The target is mammalian hydroxysteroid 17-beta dehydrogenase 7.

Target sequence: MRKVVLITGASSGIGLALCKRLLAEDDELHLCLACRNRNKAEAVRASLLASHPTAEVTIVQVDISNLQSVFRASKELKQRFQRLDCIYLNAGIMPNPQLNIKALFFGLFSS

Starting minibinder sequence: NIRLIVKDGIVTIIFPFEGVTMILTPKLSDFNEEEFKGLSDEEFAEKMIRKHSPLLEAGQLLVSEFNSN

This is the structural model for those sequences.
């Protein structure tokens, strides 16, 4: 039984890149694209399947800012999947190239 | 246990919730250097999780409802 990974914001550039990376690591995954815009999600799904024909990619329409939408989506997921292993909550945007957040906040190799 | 991964300028926070691995990628606009100065990786991750409460709450609700009877 395939591991199920749900990705919010999957129709964005960052979300698409994440999905491609996940499938490159394991093409036996079942990806669930949790998106507001079904048409954009269908385009992403088509692109992923063209590159990874053995993958399973499902779309669930959900507006994560709307609690009723979240309840509806969770019931749909429960009917369609026996397991949920991982959720990516994509809130971030790629860092400004002029800002090295790693060096500014963590000091990972300095005092 | 919360994990923080910083790679290629992307911050990734990983933590378990009700048998599901939750992975959060915070917005850089949410960073305030003074607010996070001196924090351990775990303290930073916990603070960023708190700052993304609406997105996190939606994700946790989805997991809780998925796992409900």
């Amino acid at each position: 039984m395939r591991k199920v990974v749900l990705i919010t914001g999957a129709s964005s550039g960052i979300g698409l890149a994440l999905c491609k990376r996940l499938l490159a690591e394991d093409d036996e995954l079942h990806l669930c694209l949790a998106c507001r815009n079904r048409n954009k999600a269908e385009a992403v799904r088509a692109s992923l399947l063209a590159s990874h024909p053995t993958a399973e990619v499902t779309i669930v329409q959900v507006d994560i800012s709307n609690l009723q939408s979240v309840f509806r989506a969770s019931k749909e997921l429960k009917q369609r999947f026996q397991r949920l292993d991982c959720i990516y909550l994509n809130a971030g945007i790629m860092p400004n190239p002029q800002l090295n957040i790693k060096a500014l906040f963590f000091g990972l190799f300095s005092s | 246990n919360i994990r923080l991964i910083v790679k290629d300028g992307i911050v990734t926070i990983i933590f378990p919730f009700e048998g599901v691995t939750m992975i959060l990628t915070p917005k850089l606009s949410d960073f305030n250097e003074e607010e996070f100065k001196g924090l351990s990786d775990e303290e930073f991750a916990e603070k960023m999780i708190r700052k993304h409460s609406p997105l996190l709450e939606a994700g946790q609700l989805l997991v809780s409802e998925f796992n409900s009877n």

Every structure and binding outcome here was computed, and none was measured.

## Trial 1: L28E

Leu28, in the binder's first helix, lay against the target's Met94, Pro95 and Ile101. L28E yielded a binder predicted to grip about as firmly as the starting design, which remained the baseline. Glu28 found no lasting partner, suggesting that the leucine's hydrophobic contacts contributed little.

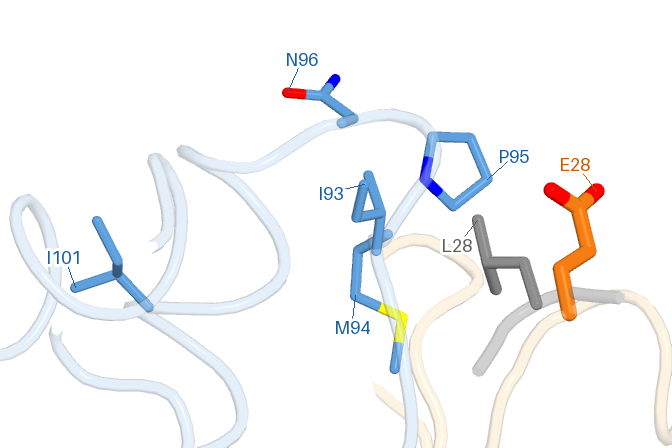
L28E near target Met94, Pro95 and Ile101, with the old side chain gray, the new one orange and target residues blue. These views use one predicted model apiece and draw its polar contacts as dashes; the text follows the consensus of the predictions, so the two can differ.

## Trial 2: T12K and L28E

The same substitution was paired with T12K in the second strand, where Thr12 had no consistent target contact. The computed verdict was improved binding, and this became the baseline. Lys12 grazed target Tyr88, Glu28 hydrogen-bonded to target Asn96, and binder Phe31 gained target Leu99 and Lys102. Since L28E alone was neutral, the lysine probably made the difference, alone or with Glu28.

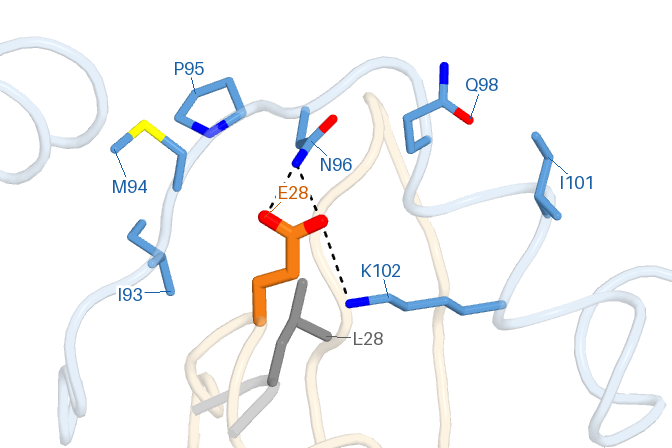
L28E beside target Met94, Pro95, Asn96 and Ile101.

## Trial 3: I23Y and K37M

Ile23, in the third strand, packed against target Cys86 and Tyr88 and paired its backbone with Ile87 and Leu89; the binder's loop residue Lys37 had no partner. The model suggested that the substitutions left affinity lower than before. Tyr23 kept those contacts, but nearby binder Thr25 lost hydrogen bonds to target Leu89 and Asn90, perhaps because the ring disturbed the paired strands.

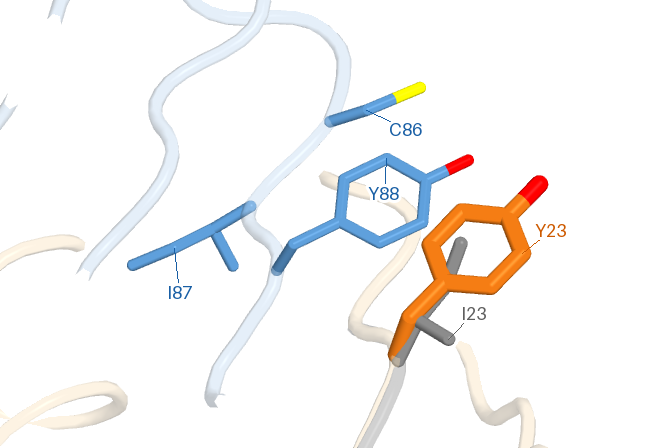
I23Y against target Cys86, Ile87 and Tyr88.

## Trial 4: M22W and K27A

Third-strand Met22 rested on target Ile87 and Leu89, and Lys27, in the following loop, on Ala91 and Gly92. Predicted affinity after these substitutions stood below the baseline's. The binder shifted, with Trp22 keeping its partners and Ala27 only brushing its own. Either added bulk or lost packing could have been responsible.

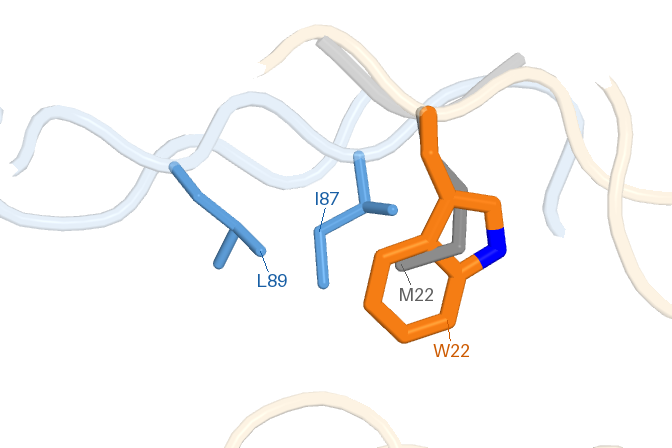
M22W by target Ile87 and Leu89, with the old binder superposed on the new pose.

## Trial 5: I23Y

Here only Ile23, lying over target Cys86 and Tyr88, was replaced. The prediction for I23Y: a worse binder. Tyr23 retained its partners, but binder Thr21 left target Cys86 and binder Thr25 lost a hydrogen bond to target Leu89. Tyrosine alone thus carried a penalty, possibly because compact, β-branched isoleucine fits the paired strands better.

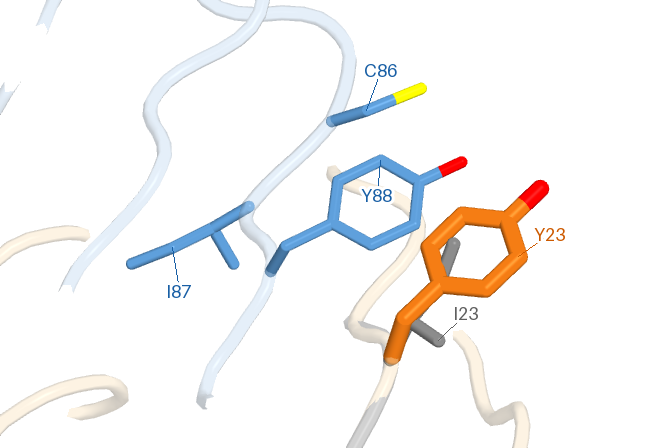
I23Y alone, with target Cys86, Ile87 and Tyr88.

## Trial 6: I23R and E33W

Ile23 was changed along with Glu33, a loop residue touching target Phe105. According to the structural model, the pair decreased binding. Arg23 preserved the strand contacts, Trp33 had no stable partner, and binder Thr25 again lost a hydrogen bond to target Leu89. That echo of tyrosine hints that larger residues sit poorly at 23, though E33W may have contributed.

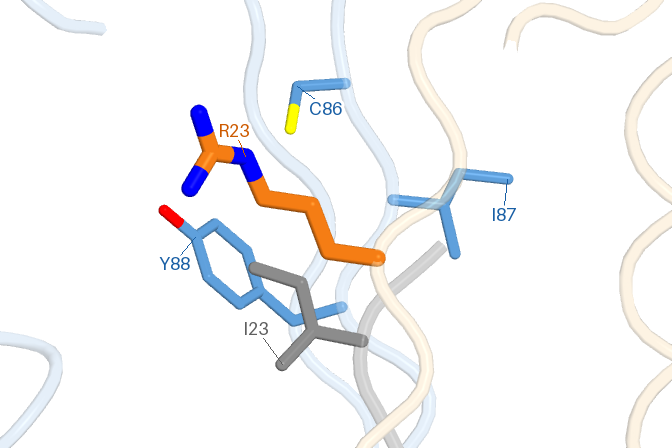
I23R alongside target Cys86, Ile87 and Tyr88.

## Trial 7: L56V and A58I

In the second helix, Leu56 skimmed target Leu89 and Ala58 contacted target Ile64. The substitutions yielded a binder expected to grip more firmly, which became the baseline. Val56 and binder Leu24 now packed against target Leu89, while Ile58 reached both Ile64 and Val70. Fuller hydrophobic packing is the likely reason, although neither substitution was tested alone.

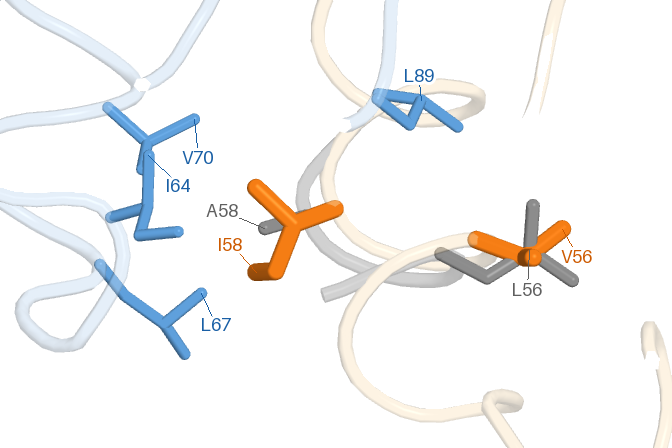
A58I and L56V among target Ile64, Leu67, Val70 and Leu89.

## Trial 8: F66Q

Phe66, near the second helix's end, nestled among target Leu77, Lys78, Phe81, Arg83 and Leu84. With F66Q, the predicted verdict was essentially no change, and the baseline stayed. Gln66 still touched Leu84 and hydrogen-bonded to the backbone of Lys78 and Phe81, so polar bonds may have offset the lost aromatic packing.

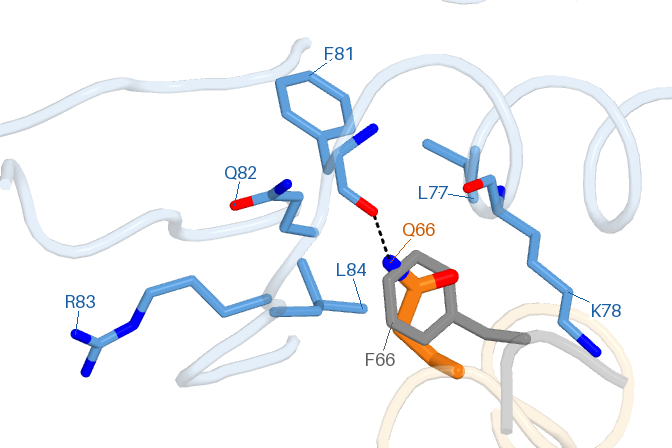
F66Q amid target Leu77, Lys78, Phe81 and Leu84.

## Trial 9: V11L and E28L

Second-strand Val11 made no persistent contact, while Glu28 lay against target Asn96 and Leu99. The model left affinity about where it was, so neither substitution was kept. Leu11 found no partner and Leu28 touched target Leu99, again suggesting that position 28 cared little between leucine and glutamate.

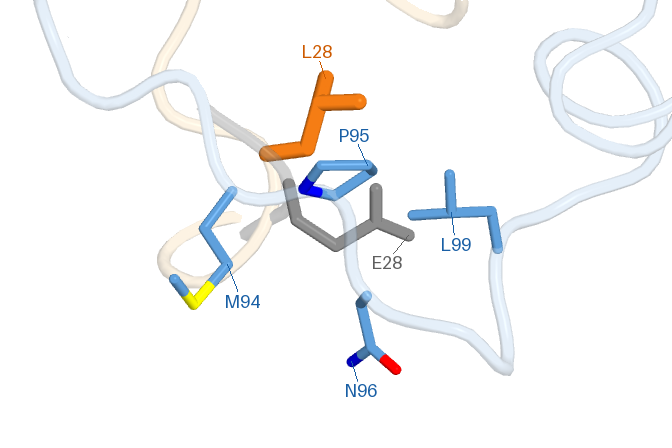
E28L near target Met94, Pro95, Asn96 and Leu99.

## Trial 10: E65D and F66Q

Glu65 leaned on Phe71 and Ser74 of a target helix, next to binder Phe66 in its pocket. Computed affinity after both substitutions stood far below the baseline's. The binder could not be placed reliably, leaving no contacts to interpret. Because F66Q alone was tolerated, the shorter, less helix-friendly aspartate is implicated, at least alongside Gln66.

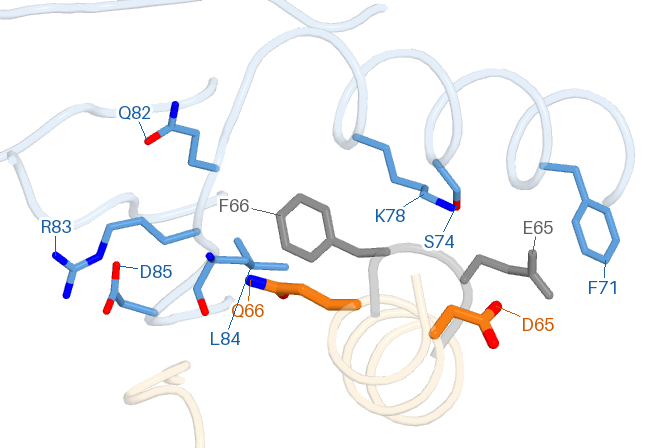
E65D and F66Q superposed on the earlier pose, near target Phe71, Ser74, Lys78 and Leu84.

## Trial 11: T25Y and F66D

Third-strand Thr25 touched target Tyr88 and hydrogen-bonded with Leu89, Asn90 and Ala91; Phe66 occupied the pocket by target Leu77 and Leu84. The prediction for this pair: a far worse binder. No trustworthy pose emerged. A charge among leucines could be costly, as could a bulky ring on the strand, and the effects were not separated.

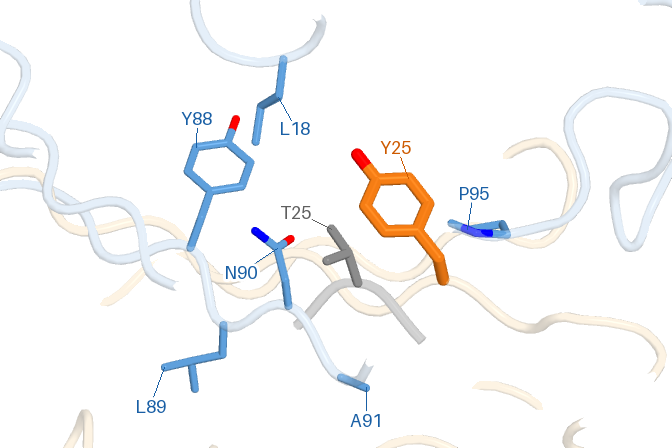
T25Y overlaid on the earlier pose, near target Leu18, Tyr88 and Asn90.

## Trial 12: G59V and F66D

Gly59, in the second helix, lightly touched target Ile87 and Leu89, and was replaced together with the pocket residue Phe66. According to the model, binding decreased sharply, again without a dependable pose. Aspartate at 66 was common to this and the previous trial, making it a suspect, but valine might also have crowded the target strand.

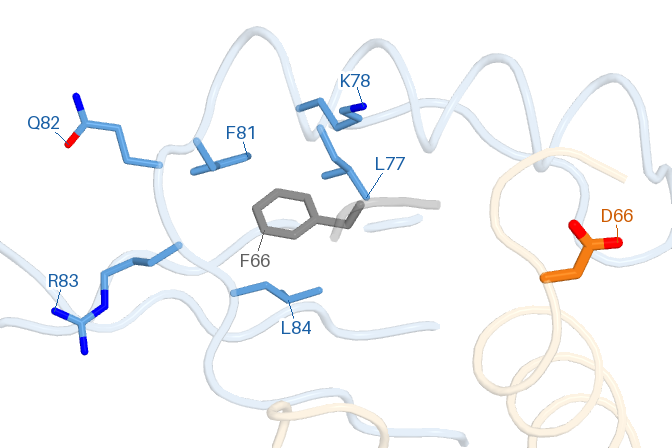
F66D overlaid on the earlier pose, among target Leu77, Lys78, Phe81 and Leu84.

## Trial 13: D30W

Asp30, in the first helix, made only glancing contact with target Ala91. D30W yielded a binder predicted to grip less firmly. Trp30 found no steady partner and the pose shifted, separating binder Lys27 from target Gly92 and costing binder Thr25 a hydrogen bond to target Leu89. The large ring apparently disturbed the docking without adding anything.

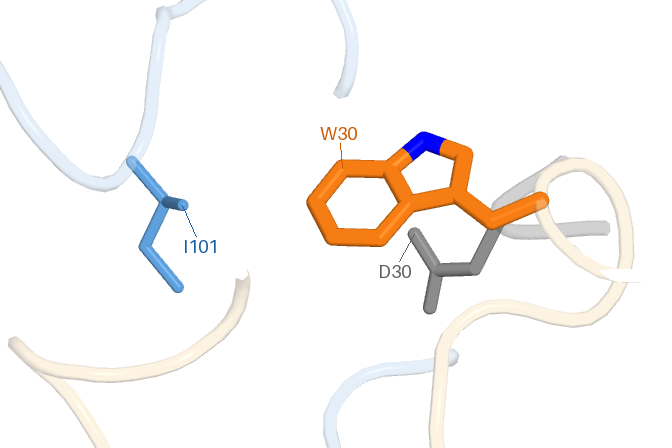
D30W and target Ile101, with the old binder superposed on the new pose.

## Trial 14: T25I

Thr25 touched target Tyr88, paired its backbone with Leu89 and Ala91, and made further hydrogen bonds to Leu89 and Asn90. With T25I, the computed verdict was improvement, giving a new baseline. Ile25 kept the packing and backbone pairing without those further bonds, and binder Lys7 gained a salt bridge to target Glu25.

Isoleucine probably retained threonine's strand preference while burying more nonpolar surface. The threonine bonds lost in earlier trials may therefore have been symptoms of a disturbed fit rather than causes.

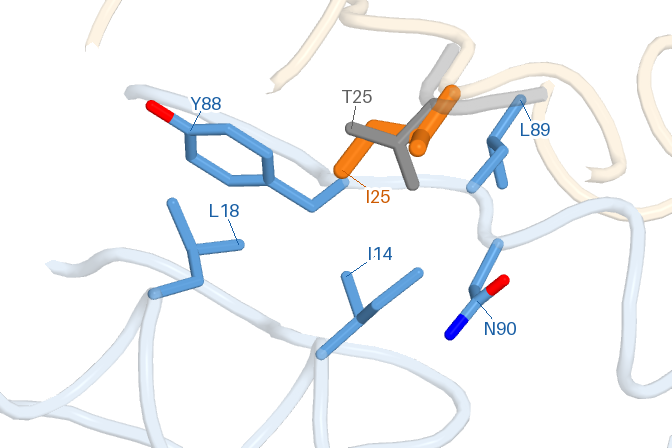
T25I near target Ile14, Leu18, Tyr88 and Asn90, with the old binder superposed on the new pose.

## Trial 15: K27Q

Lys27 lay across target Ala91 and Gly92. The model suggested that K27Q left affinity roughly unchanged, and it was not kept. Gln27 held on to Ala91 and binder Leu55 gained target Met94, so the positive charge seemed dispensable.

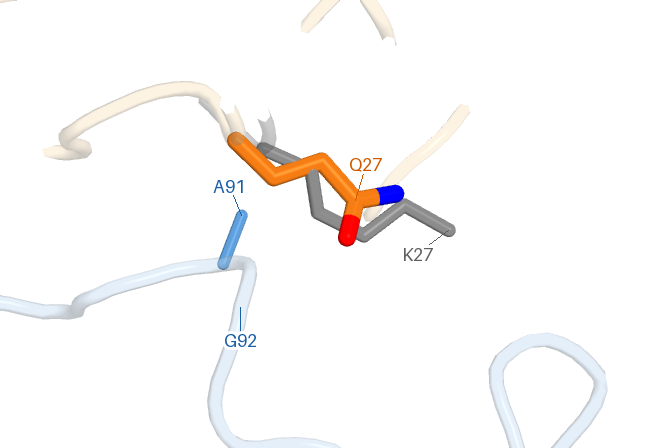
K27Q beside target Ala91 and Gly92.

## Trial 16: K7N and F66Y

First-strand Lys7 formed the salt bridge to target Glu25, and Phe66 sat in its pocket. Predicted affinity afterward stood about level with the baseline, which was retained. Asn7 lost the bridge, while Tyr66 kept most of the packing and hydrogen-bonded to the backbone of target Phe81 and Arg83. Both effects may have been small, or they may have cancelled.

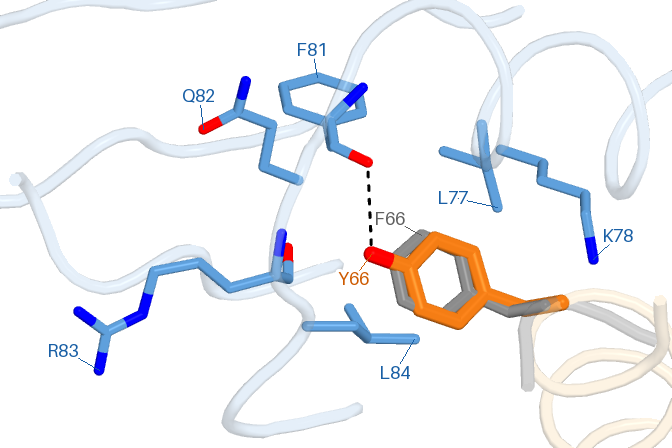
F66Y among target Leu77, Lys78, Phe81, Arg83 and Leu84.

## Trial 17: E57I and F66W

Glu57, in the second helix, had no regular partner, whereas Phe66 contacted the target pocket, including Lys78. The prediction: a worse binder. Ile57 stayed out of contact, and Trp66 kept the other pocket residues but lost Lys78. The indole may have been too large, though an effect of E57I cannot be excluded.

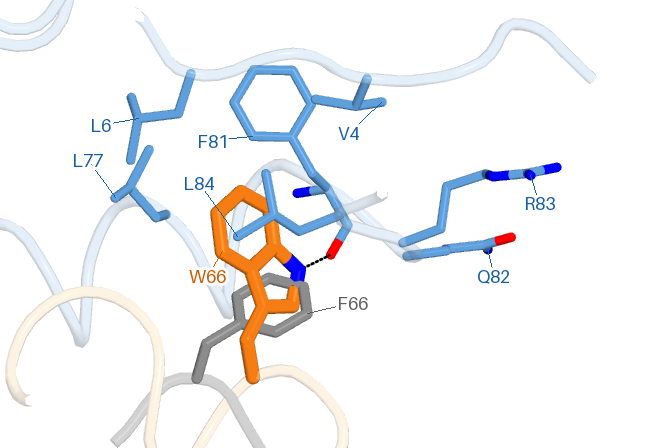
F66W with target Val4, Leu6, Leu77, Phe81 and Leu84.

## What the predictions favor

The best design came from trial 14. It carried T12K, T25I, L28E, L56V and A58I, and was predicted to bind far better than the start.

Final sequence: NIRLIVKDGIVKIIFPFEGVTMILIPKESDFNEEEFKGLSDEEFAEKMIRKHSPLVEIGQLLVSEFNSN

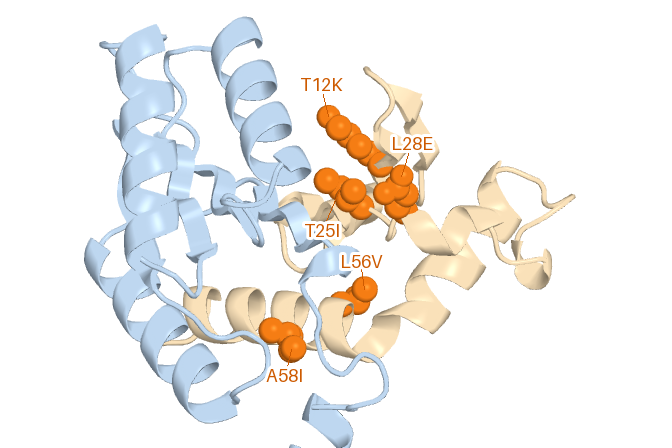
The final complex, with the target pale blue, the binder pale orange and side chains that differ from the start as orange spheres.

The predictions favored a binder whose third strand paired, through positions 21, 23 and 25, with the target backbone from Asp85 to Ala91. Isoleucine suited both 23 and 25, beside target Tyr88, which the binder's Lys12 also reached. Along the second helix, Leu55, Leu61 and Leu62 supplied hydrophobic packing, and the Val56 and Ile58 pair was preferred, with Ile58 covering target Ile64 and Val70. Glu65 was best retained, while position 66 accepted phenylalanine or a neutral side chain able to hydrogen-bond to the target backbone, such as glutamine or tyrosine. Position 27 tolerated glutamine, and 28 either leucine or glutamate.

The models disfavored tyrosine at 23 and tryptophan at 30. Arginine at 23, tryptophan at 22 or 66, and especially aspartate at 65 or 66 also looked worth avoiding, although each was seen only alongside another substitution.